# Side-chain changes in a nanobody directed at AcpXL

The target was the acyl carrier protein AcpXL from Pseudomonas.

Target sequence: MSASVTEICIESEVIKLLSGYFSTIQRKISRHSRLVEDLNLDSVDVVEIIMIVDEAFNVELPSHEVEAWRSVVDIIHSVEAARGA

Starting nanobody, numbered sequentially along the chain: QVQLVEYGGGSVQAGGYLRLSCVASGSTSDIILMGWYRQAPGKERELVASIIGGWMKYYADSVKGRFTISRDNAKNTVYLQMNSLKPEDTAVYYCAALVLSRGIYQYWGQGTQVTVSS

Predicted complex (target, then binder):
């Protein structure tokens, strides 16, 4: 199984999870969406995202990475790193 | 094993201000969020403000524009600047911290009383 297939699955699953969480938002979510500037998230939203991601992927997200999240791709990279290490 | 101690509570007149601080000690390296809850008599505890790292913030609608949260990550200290205080802000204010390790764990301070008289 190639690494690129695994990466595509993680990216699409993260975007799917976030799209479900923001089902009342009328904006498209992509890997380039910025958490604050584009999605208008606050710290409560990020805590909920951590819980959703932790449950969905059963991974340990490093606290220093979470504190540095700025865009959806940062979340994807954190999950990829925790799964593929 | 995080311990939280609040400082800065007290009594003020309506329109006044107070600044709360909370110092975290113990195993603090995995704290991702610090924040403030409050509980008035006969009411449920409510989240007032929180901050992830030093920048991503949340405020309850009832305090927006009046309260400001900030965090000194080097000292594991969080601050709540409370301006334009109203009698309805009267409550016990609790510091909280979320630790991200093998899950999310929440720790609480003992609380500090804030009383705003009209």
């Amino acid at each position: 199984m190639s690494a690129s297939v695994t990466e595509i699955c993680i990216e699409s699953e993260v975007i799917k999870l976030l799209s479900g969480y923001f089902s009342t938002i009328q904006r498209k979510i992509s890997r380039h969406s910025r958490l604050v500037e584009d999605l208008n998230l606050d710290s409560v939203d990020v805590v909920e995202i951590i819980m959703i991601v932790d449950e969905a992927f059963n991974v340990e997200l490093p606290s220093h990475e979470v504190e540095a999240w700025r865009s959806v791709v940062d979340i994807i990279h954190s999950v990829e790193a925790a799964r593929g290490a | 094993q995080v311990q939280l101690v609040e400082y800065g509570g007290g009594s003020v007149q309506a329109g006044g201000y107070l600044r709360l601080s909370c110092v975290a000690s113990g195993s603090t390296s995995d704290i991702i969020l610090m924040g403030w809850y409050r509980q008035a008599p006969g009411k449920e505890r409510e989240l007032v403000a929180s901050i992830i790292g030093g920048w991503m913030k949340y405020y309850a609608d009832s305090v927006k524009g009046r309260f400001t949260i900030s965090r000194d990550n080097a000292k594991n200290t969080v601050y709540l600047q409370m301006n334009s205080l109203k009698p309805e802000d009267t409550a016990v204010y609790y510091c909280a911290a979320l630790v991200l390790s093998r899950g999310i764990y929440q720790y609480w301070g003992q609380g500090t009383q804030v009383t705003v008289s009209s």

Every structure and every effect on binding described here came from computation, not from experiment.

1. The first step put aspartate in place of the nanobody's Gly54, in CDR2, and glutamate in place of Ile104, in CDR3. The result was a better predicted binder and became the working design. Position 54 had no stable contact before or after, and Glu104 only grazed target Met51, giving up the isoleucine's packing against Ile50 and Met51. Elsewhere, binder Leu33 met target Ser43 and Val47, and binder Lys57 formed a backbone-to-backbone hydrogen bond with Ser43, while a few other contacts lapsed. The mutated side chains' own contacts did not explain the gain.

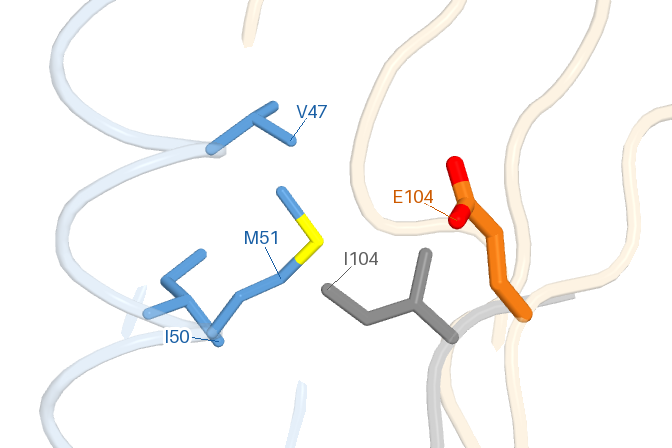
Glutamate in place of Ile104 near target Val47, Ile50 and Met51, with the old side chain gray, the new one orange and the target's residues blue. Here and below, any dashes link polar atoms that lie close in one sampled model; the text goes by what most predictions agree on, which may be fewer bonds.

2. Valine in place of Ile32, in CDR1, was combined with asparagine in place of Ser50 and serine in place of Ile51, both in CDR2. Predicted binding was weaker, and the mutations were dropped. Val32 still lay against target Ser63 but exchanged Ile50 for Val66. Binder Ser50 had made two hydrogen bonds to target Ser43, one involving backbone, and asparagine kept only one. Position 51 was peripheral in either form, so the lost bond was a plausible cause, though not an isolated one.

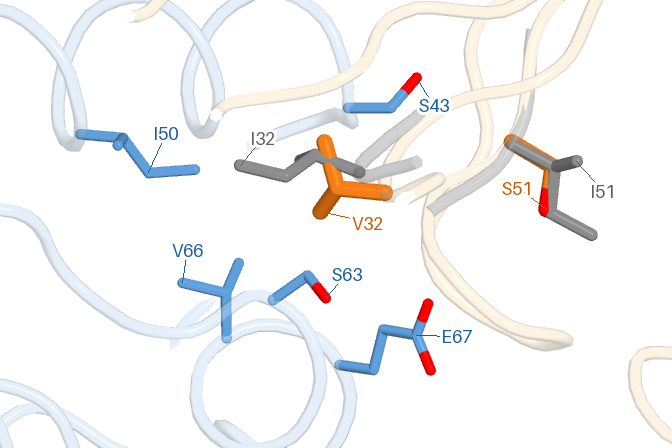
Valine in place of Ile32 and serine in place of Ile51, with target Ser43, Ile50, Ser63, Val66 and Glu67.

3. With asparagine in place of Ser50 and tyrosine in place of Leu98, in CDR3, the nanobody underperformed the working design by a wide margin in silico. Tyr98 rested on target Val47 as leucine had, so its bulk bought no new partner. Asn50 again kept just one bond to target Ser43, and binder Lys57 again lost its backbone bond to that residue. The longer amide seemed a poor fit where serine had sat.

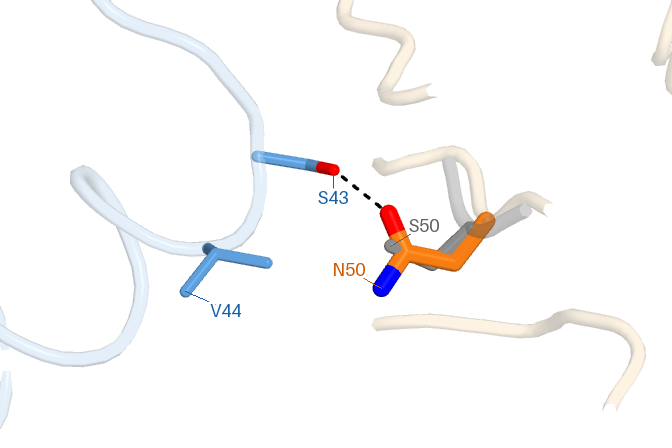
Asparagine in place of Ser50, beside target Ser43 and Val44.

4. Aspartate in place of Ser50, together with arginine in place of Met56, gave a far poorer predicted binder. The complex could not be modelled reliably, so the new contacts were unknown. Met56, in CDR2, had lain among target Leu35, Val36, Asp42, Ser43 and Val46. A charge in that largely nonpolar patch, or another beside Ser43, could have been costly to strip of water.

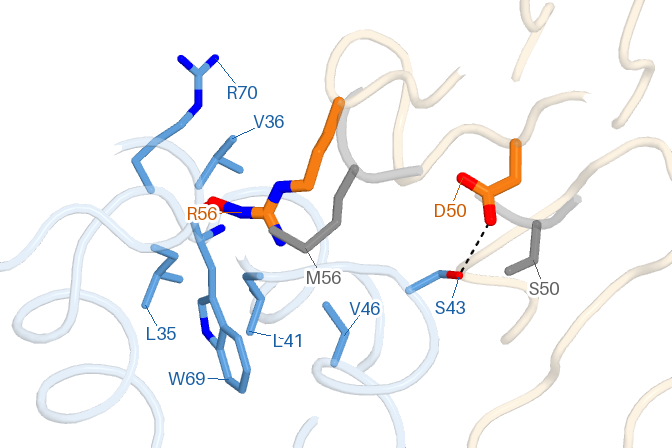
Arginine in place of Met56 and aspartate in place of Ser50, with target Leu35, Val36, Ser43, Val46 and Trp69.

5. The next step placed phenylalanine at the binder's Ile32 and aspartate in place of Glu104. This variant was expected to be a much weaker binder and was set aside. The ring added target Val66 and Glu67 to the existing contacts with Ile50 and Ser63, while Asp104 had no lasting contact. However, binder Ser29 lost a hydrogen bond to target Ser63, and binder Leu33 left Ser43 and Val47. The larger residue may have made its contacts at its neighbours' expense.

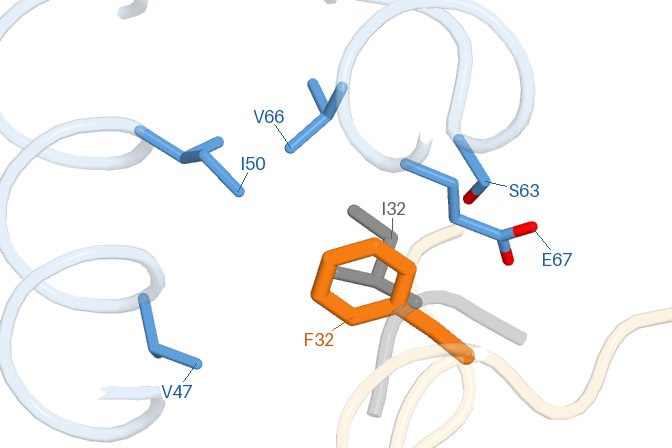
Phenylalanine in place of Ile32, with target Val47, Ile50, Ser63, Val66 and Glu67.

6. Three mutations came together: alanine in place of Gly53, phenylalanine in place of Met56, and isoleucine in place of Glu104. The variant outperformed the working design in silico and replaced it. Ala53, in CDR2, settled against target Glu67, which glycine had hardly reached. Phe56 kept target Leu35, Val36, Ser43 and Val46, gave up Asp42, and added Leu41 and Trp69. The restored Ile104 packed against target Met51. Each mutation supplied nonpolar surface, and the ring appeared well matched to its hydrophobic surroundings, but the credit could not be divided.

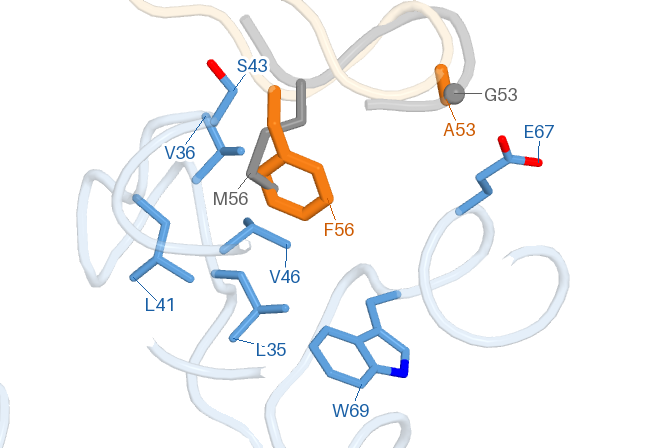
Phenylalanine in place of Met56 and alanine in place of Gly53, with target Leu35, Val36, Leu41, Val46, Glu67 and Trp69.

7. Valine in place of Phe56 was accompanied in CDR3 by tyrosine in place of Leu100 and histidine in place of Arg102. Predicted binding was weaker, and none was kept. Tyr100 spread over more of the target, hydrogen bonding to its Asp54 and to the backbone of its Leu61, and His102 hydrogen bonded to target Glu60. Val56, though, lost target Leu35, Leu41, Val46 and Trp69. The new polar contacts apparently could not make up for the vacated patch.

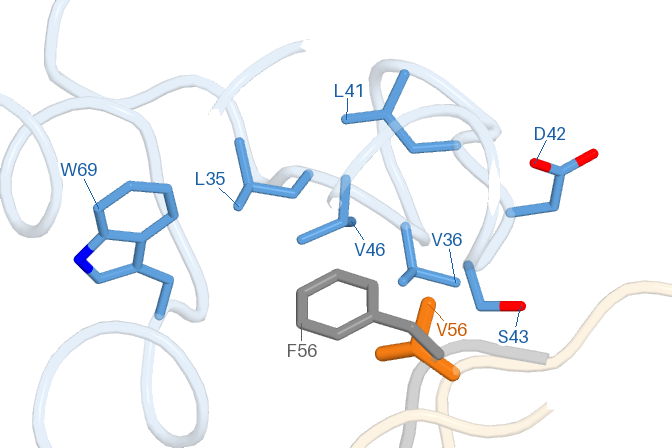
Valine in place of Phe56, with target Leu35, Val36, Leu41, Asp42, Ser43, Val46 and Trp69.

8. Methionine in place of Phe56, isoleucine in place of Lys57 and leucine in place of Gln106 made a far poorer predicted binder. Position 57 merely skimmed target Asp42 and Ser43 with either side chain, and position 106, in CDR3, had no persistent contact. Met56 touched target Asp42, Ser43 and Val46 but missed Leu35, Val36, Leu41 and Trp69. Removal of the ring was therefore the likeliest cause, and the working design kept Phe56.

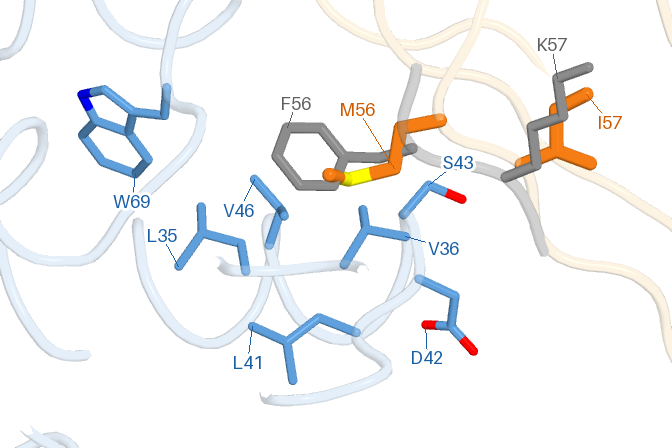
Methionine in place of Phe56 and isoleucine in place of Lys57, with target Leu35, Val36, Leu41, Asp42, Ser43 and Trp69.

9. When valine in place of Phe56 was paired with aspartate in place of Leu100, predicted binding became much weaker. Val56 reached only target Asp42 and Ser43. Asp100 abandoned the leucine's packing on target Ile50 and Ser63 and brought a negative charge close to Glu60. Binder Arg102 gained a salt bridge to that glutamate, but binder Ile104 lost target Met51. Since the fall exceeded that of step 7, which also carried Val56, charge repulsion probably added to the cost of lost packing.

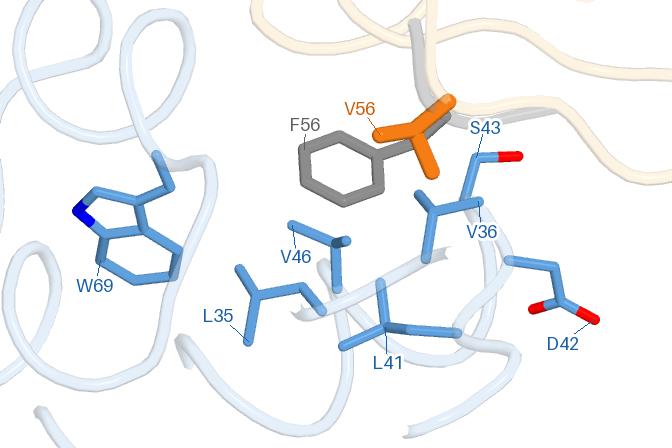
Valine in place of Phe56, with target Asp42 and Ser43 and the surrounding Leu35, Val36, Leu41, Val46 and Trp69.

10. Histidine in place of Ile52, in CDR2, and phenylalanine in place of Leu98 yielded a variant that underperformed in silico. His52 retained target Ser43 and Val46, reached Val66 and Glu67, and hydrogen bonded to the Val66 backbone. Phe98, like tyrosine before it, found only target Val47. Meanwhile binder Trp55 lost target Val36, and Phe56 lost Trp69. The added bulk may have unsettled the CDR2 packing, and neither mutation was retained.

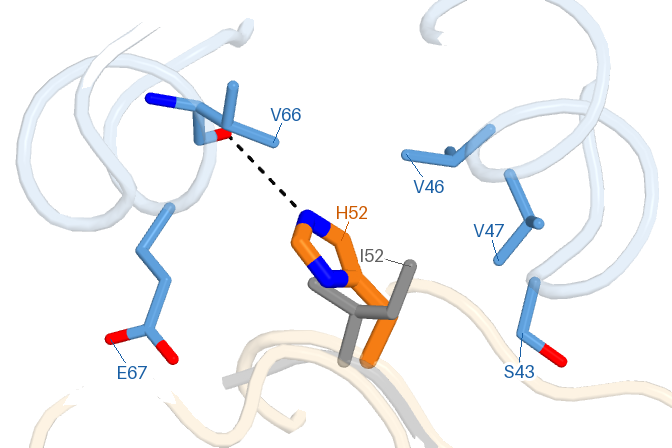
Histidine in place of Ile52, with target Ser43, Val46, Val47, Val66 and Glu67.

11. With histidine in place of Asp30, in CDR1, and tryptophan in place of Ile104, predicted binding was essentially unchanged, so the working design stood. Position 30 stayed at the fringe of target Ser63. Trp104 covered target Val47 and Ile50 as well as Met51, but binder Leu100 lost Ile50 and Phe56 lost Leu41. The indole seemed to redistribute packing without a net gain.

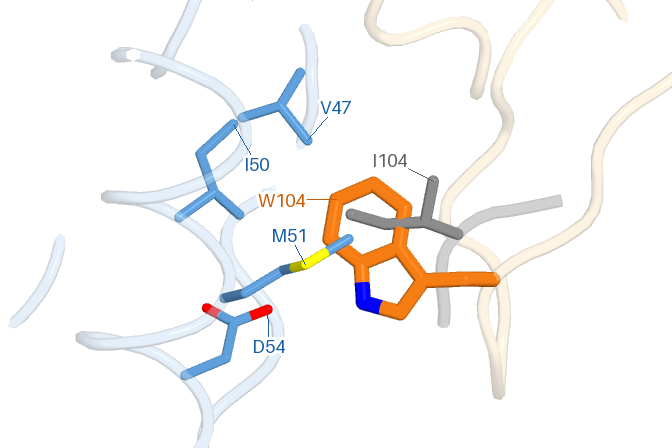
Tryptophan in place of Ile104, with target Val47, Ile50, Met51 and Asp54.

12. Phenylalanine was introduced in place of both Ile32 and Tyr58, and the product was expected to be a weaker binder. Phe58, in CDR2, preserved the tyrosine's packing on target Asp42 and Val44 and its backbone hydrogen bond to Ser43. Phe32 added target Ile50 and Glu67, but binder Leu33, Leu98 and Arg102 each lost a contact. The echo of step 5 suggested that a ring at position 32 disturbed the wider fit, although the missing hydroxyl at 58 might also have mattered.

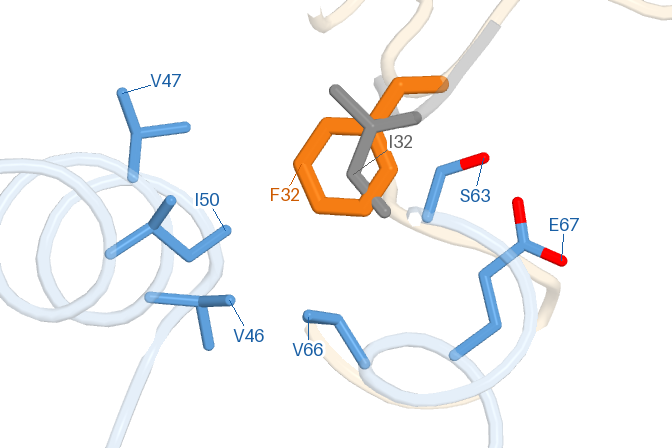
Phenylalanine in place of Ile32, with target Val46, Val47, Ile50, Ser63, Val66 and Glu67.

13. Isoleucine in place of both Trp55 and Lys57, in CDR2, produced a better predicted binder, which became the working design. Ile55 kept the tryptophan's contacts with target Val36 and Arg70 and shed only Glu37, while Ile57 remained marginal. Around them, binder Phe56 gained target Asp42, Asp30 hydrogen bonded to target Ser63, and Arg102 formed a salt bridge with target Glu60. The more compact residue at 55 may have let the nanobody seat better. The presence of Ile57 here also supported the reading that step 8 had suffered mainly from losing Phe56.

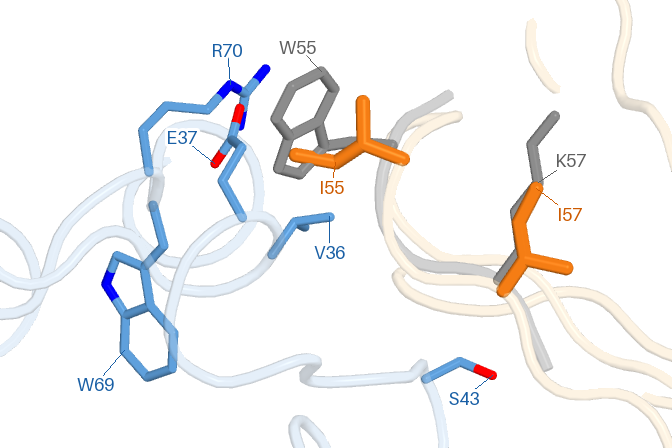
Isoleucine in place of Trp55 and of Lys57, with target Val36, Glu37, Ser43, Trp69 and Arg70.

14. Glycine in place of Ala53 and of Ile55, with asparagine in place of Tyr58, left predicted binding much weaker. The glycines gave up the packing on target Glu67, Val36 and Arg70. Asn58 kept the tyrosine's contacts and added a hydrogen bond to target Asp42, and binder Asp54 formed a salt bridge with target Arg70. These polar gains evidently did not compensate, perhaps because the glycines both removed surface and loosened the loop.

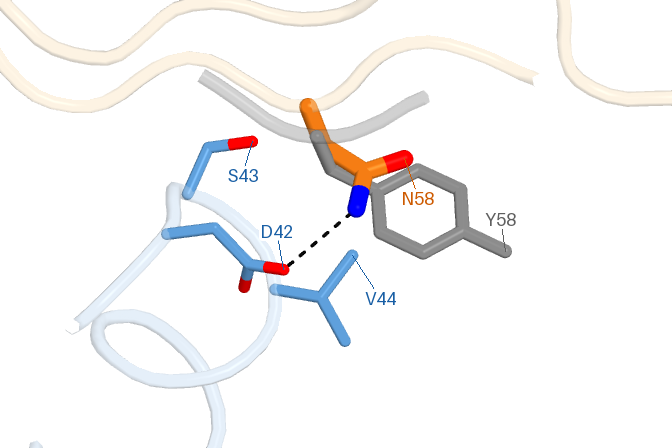
Asparagine in place of Tyr58, with target Asp42, Ser43 and Val44.

15. A variant with glutamate in place of Ile57, arginine in place of Tyr58 and lysine in place of Arg102 underperformed in silico. Arg58 made a salt bridge with target Asp42 but lost the backbone hydrogen bond to Ser43. Lys102 held only a backbone hydrogen bond to target Glu60, where arginine had both packed and paired charges. Glu57 made little contact, though it set an acid near Asp42. One salt bridge had in effect been traded for another, with other contacts lost in the exchange.

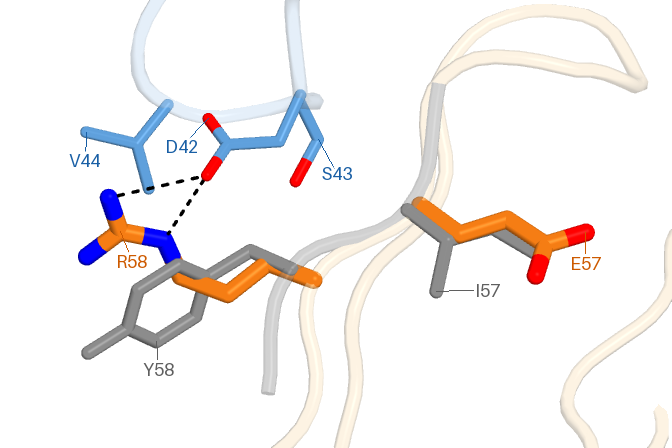
Arginine in place of Tyr58 and glutamate in place of Ile57, with target Asp42, Ser43 and Val44.

16. Glycine in place of Ser50 and leucine in place of Phe56 gave a nanobody expected to be a far weaker binder. Without a hydroxyl, Gly50 kept only the backbone hydrogen bond to target Ser43, and binder Tyr58 lost its own bond to that residue. Leu56 held target Val36, Leu41 and Val46 but not Leu35, Asp42, Ser43 or Trp69. Hydrophobicity alone, it seemed, could not reproduce the reach of the ring.

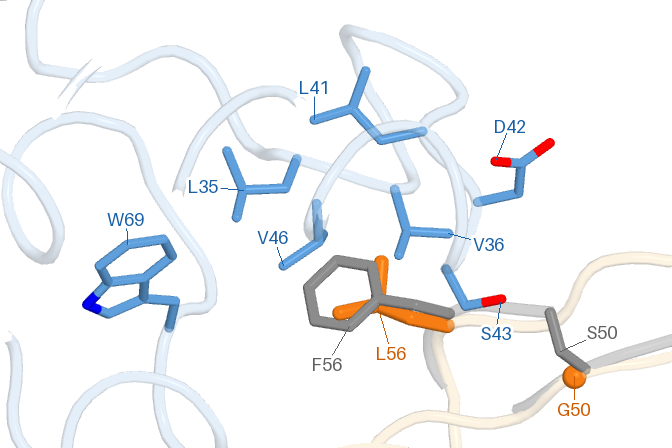
Leucine in place of Phe56 and glycine in place of Ser50, with target Leu35, Val36, Leu41, Ser43, Val46 and Trp69.

17. Threonine in place of Ser29 and glutamate in place of Asp30, both in CDR1, performed about as well as the working design in silico and were not adopted. Position 29 still only brushed target Ser63, and Glu30 made a hydrogen bond to it as aspartate had. Binder Phe56 lost target Asp42, but this edge of the interface appeared tolerant of conservative changes.

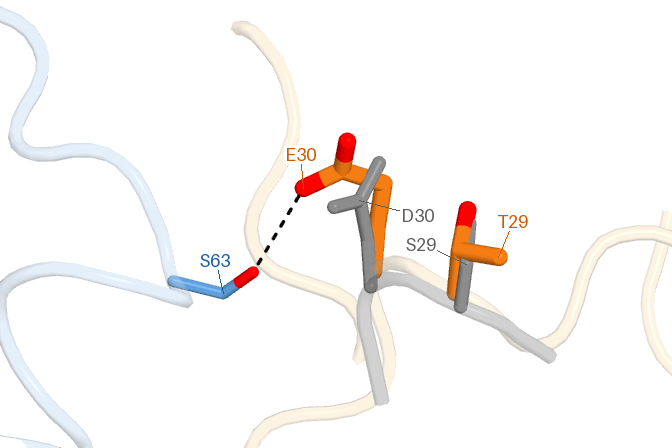
Glutamate in place of Asp30 and threonine in place of Ser29, beside target Ser63.

The best design overall was that of step 13, a far better predicted binder than the starting nanobody, with a confidently modelled interface. It differed from the start only in CDR2, at Ala53, Asp54, Ile55, Phe56 and Ile57.

Final sequence: QVQLVEYGGGSVQAGGYLRLSCVASGSTSDIILMGWYRQAPGKERELVASIIADIFIYYADSVKGRFTISRDNAKNTVYLQMNSLKPEDTAVYYCAALVLSRGIYQYWGQGTQVTVSS

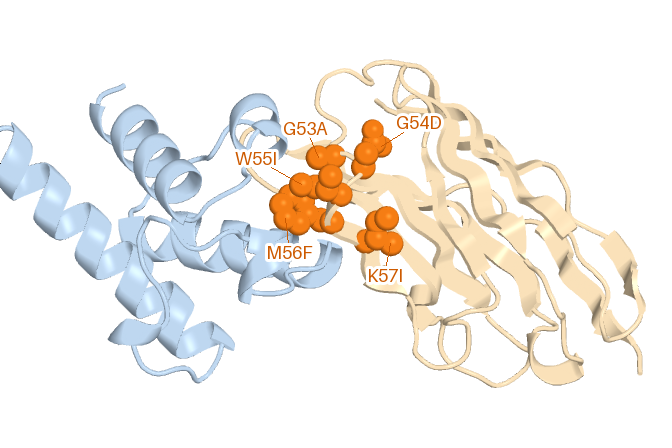
The whole final complex, with the target pale blue, the nanobody pale orange and the side chains that differ from the start as orange spheres.

Because mutations always came in groups, the preferences of single positions remained inferences. The predictions favored a CDR2 built around phenylalanine at 56, spanning target Leu35, Val36, Leu41, Val46 and Trp69, and serine at 50, doubly hydrogen bonded to target Ser43. Compact nonpolar residues at 52, 53 and 55 supported these, as did Tyr58 against target Asp42 and Val44. Beyond CDR2, they favored aliphatic side chains at 32, 98 and 100, facing target Val47, Ile50, Ser63 and Val66, and arginine at 102 for target Glu60. Positions 29, 30 and 104 were more permissive.

The predictions argued against replacing Ser50, shrinking or charging position 56, putting rings at 32, 52 or 98, stripping CDR2 down to glycines, and placing an acid at 100 near target Glu60. Above all, they favored snug nonpolar packing around the hydrogen bonds to target Ser43 over extra polar contacts gained at its expense.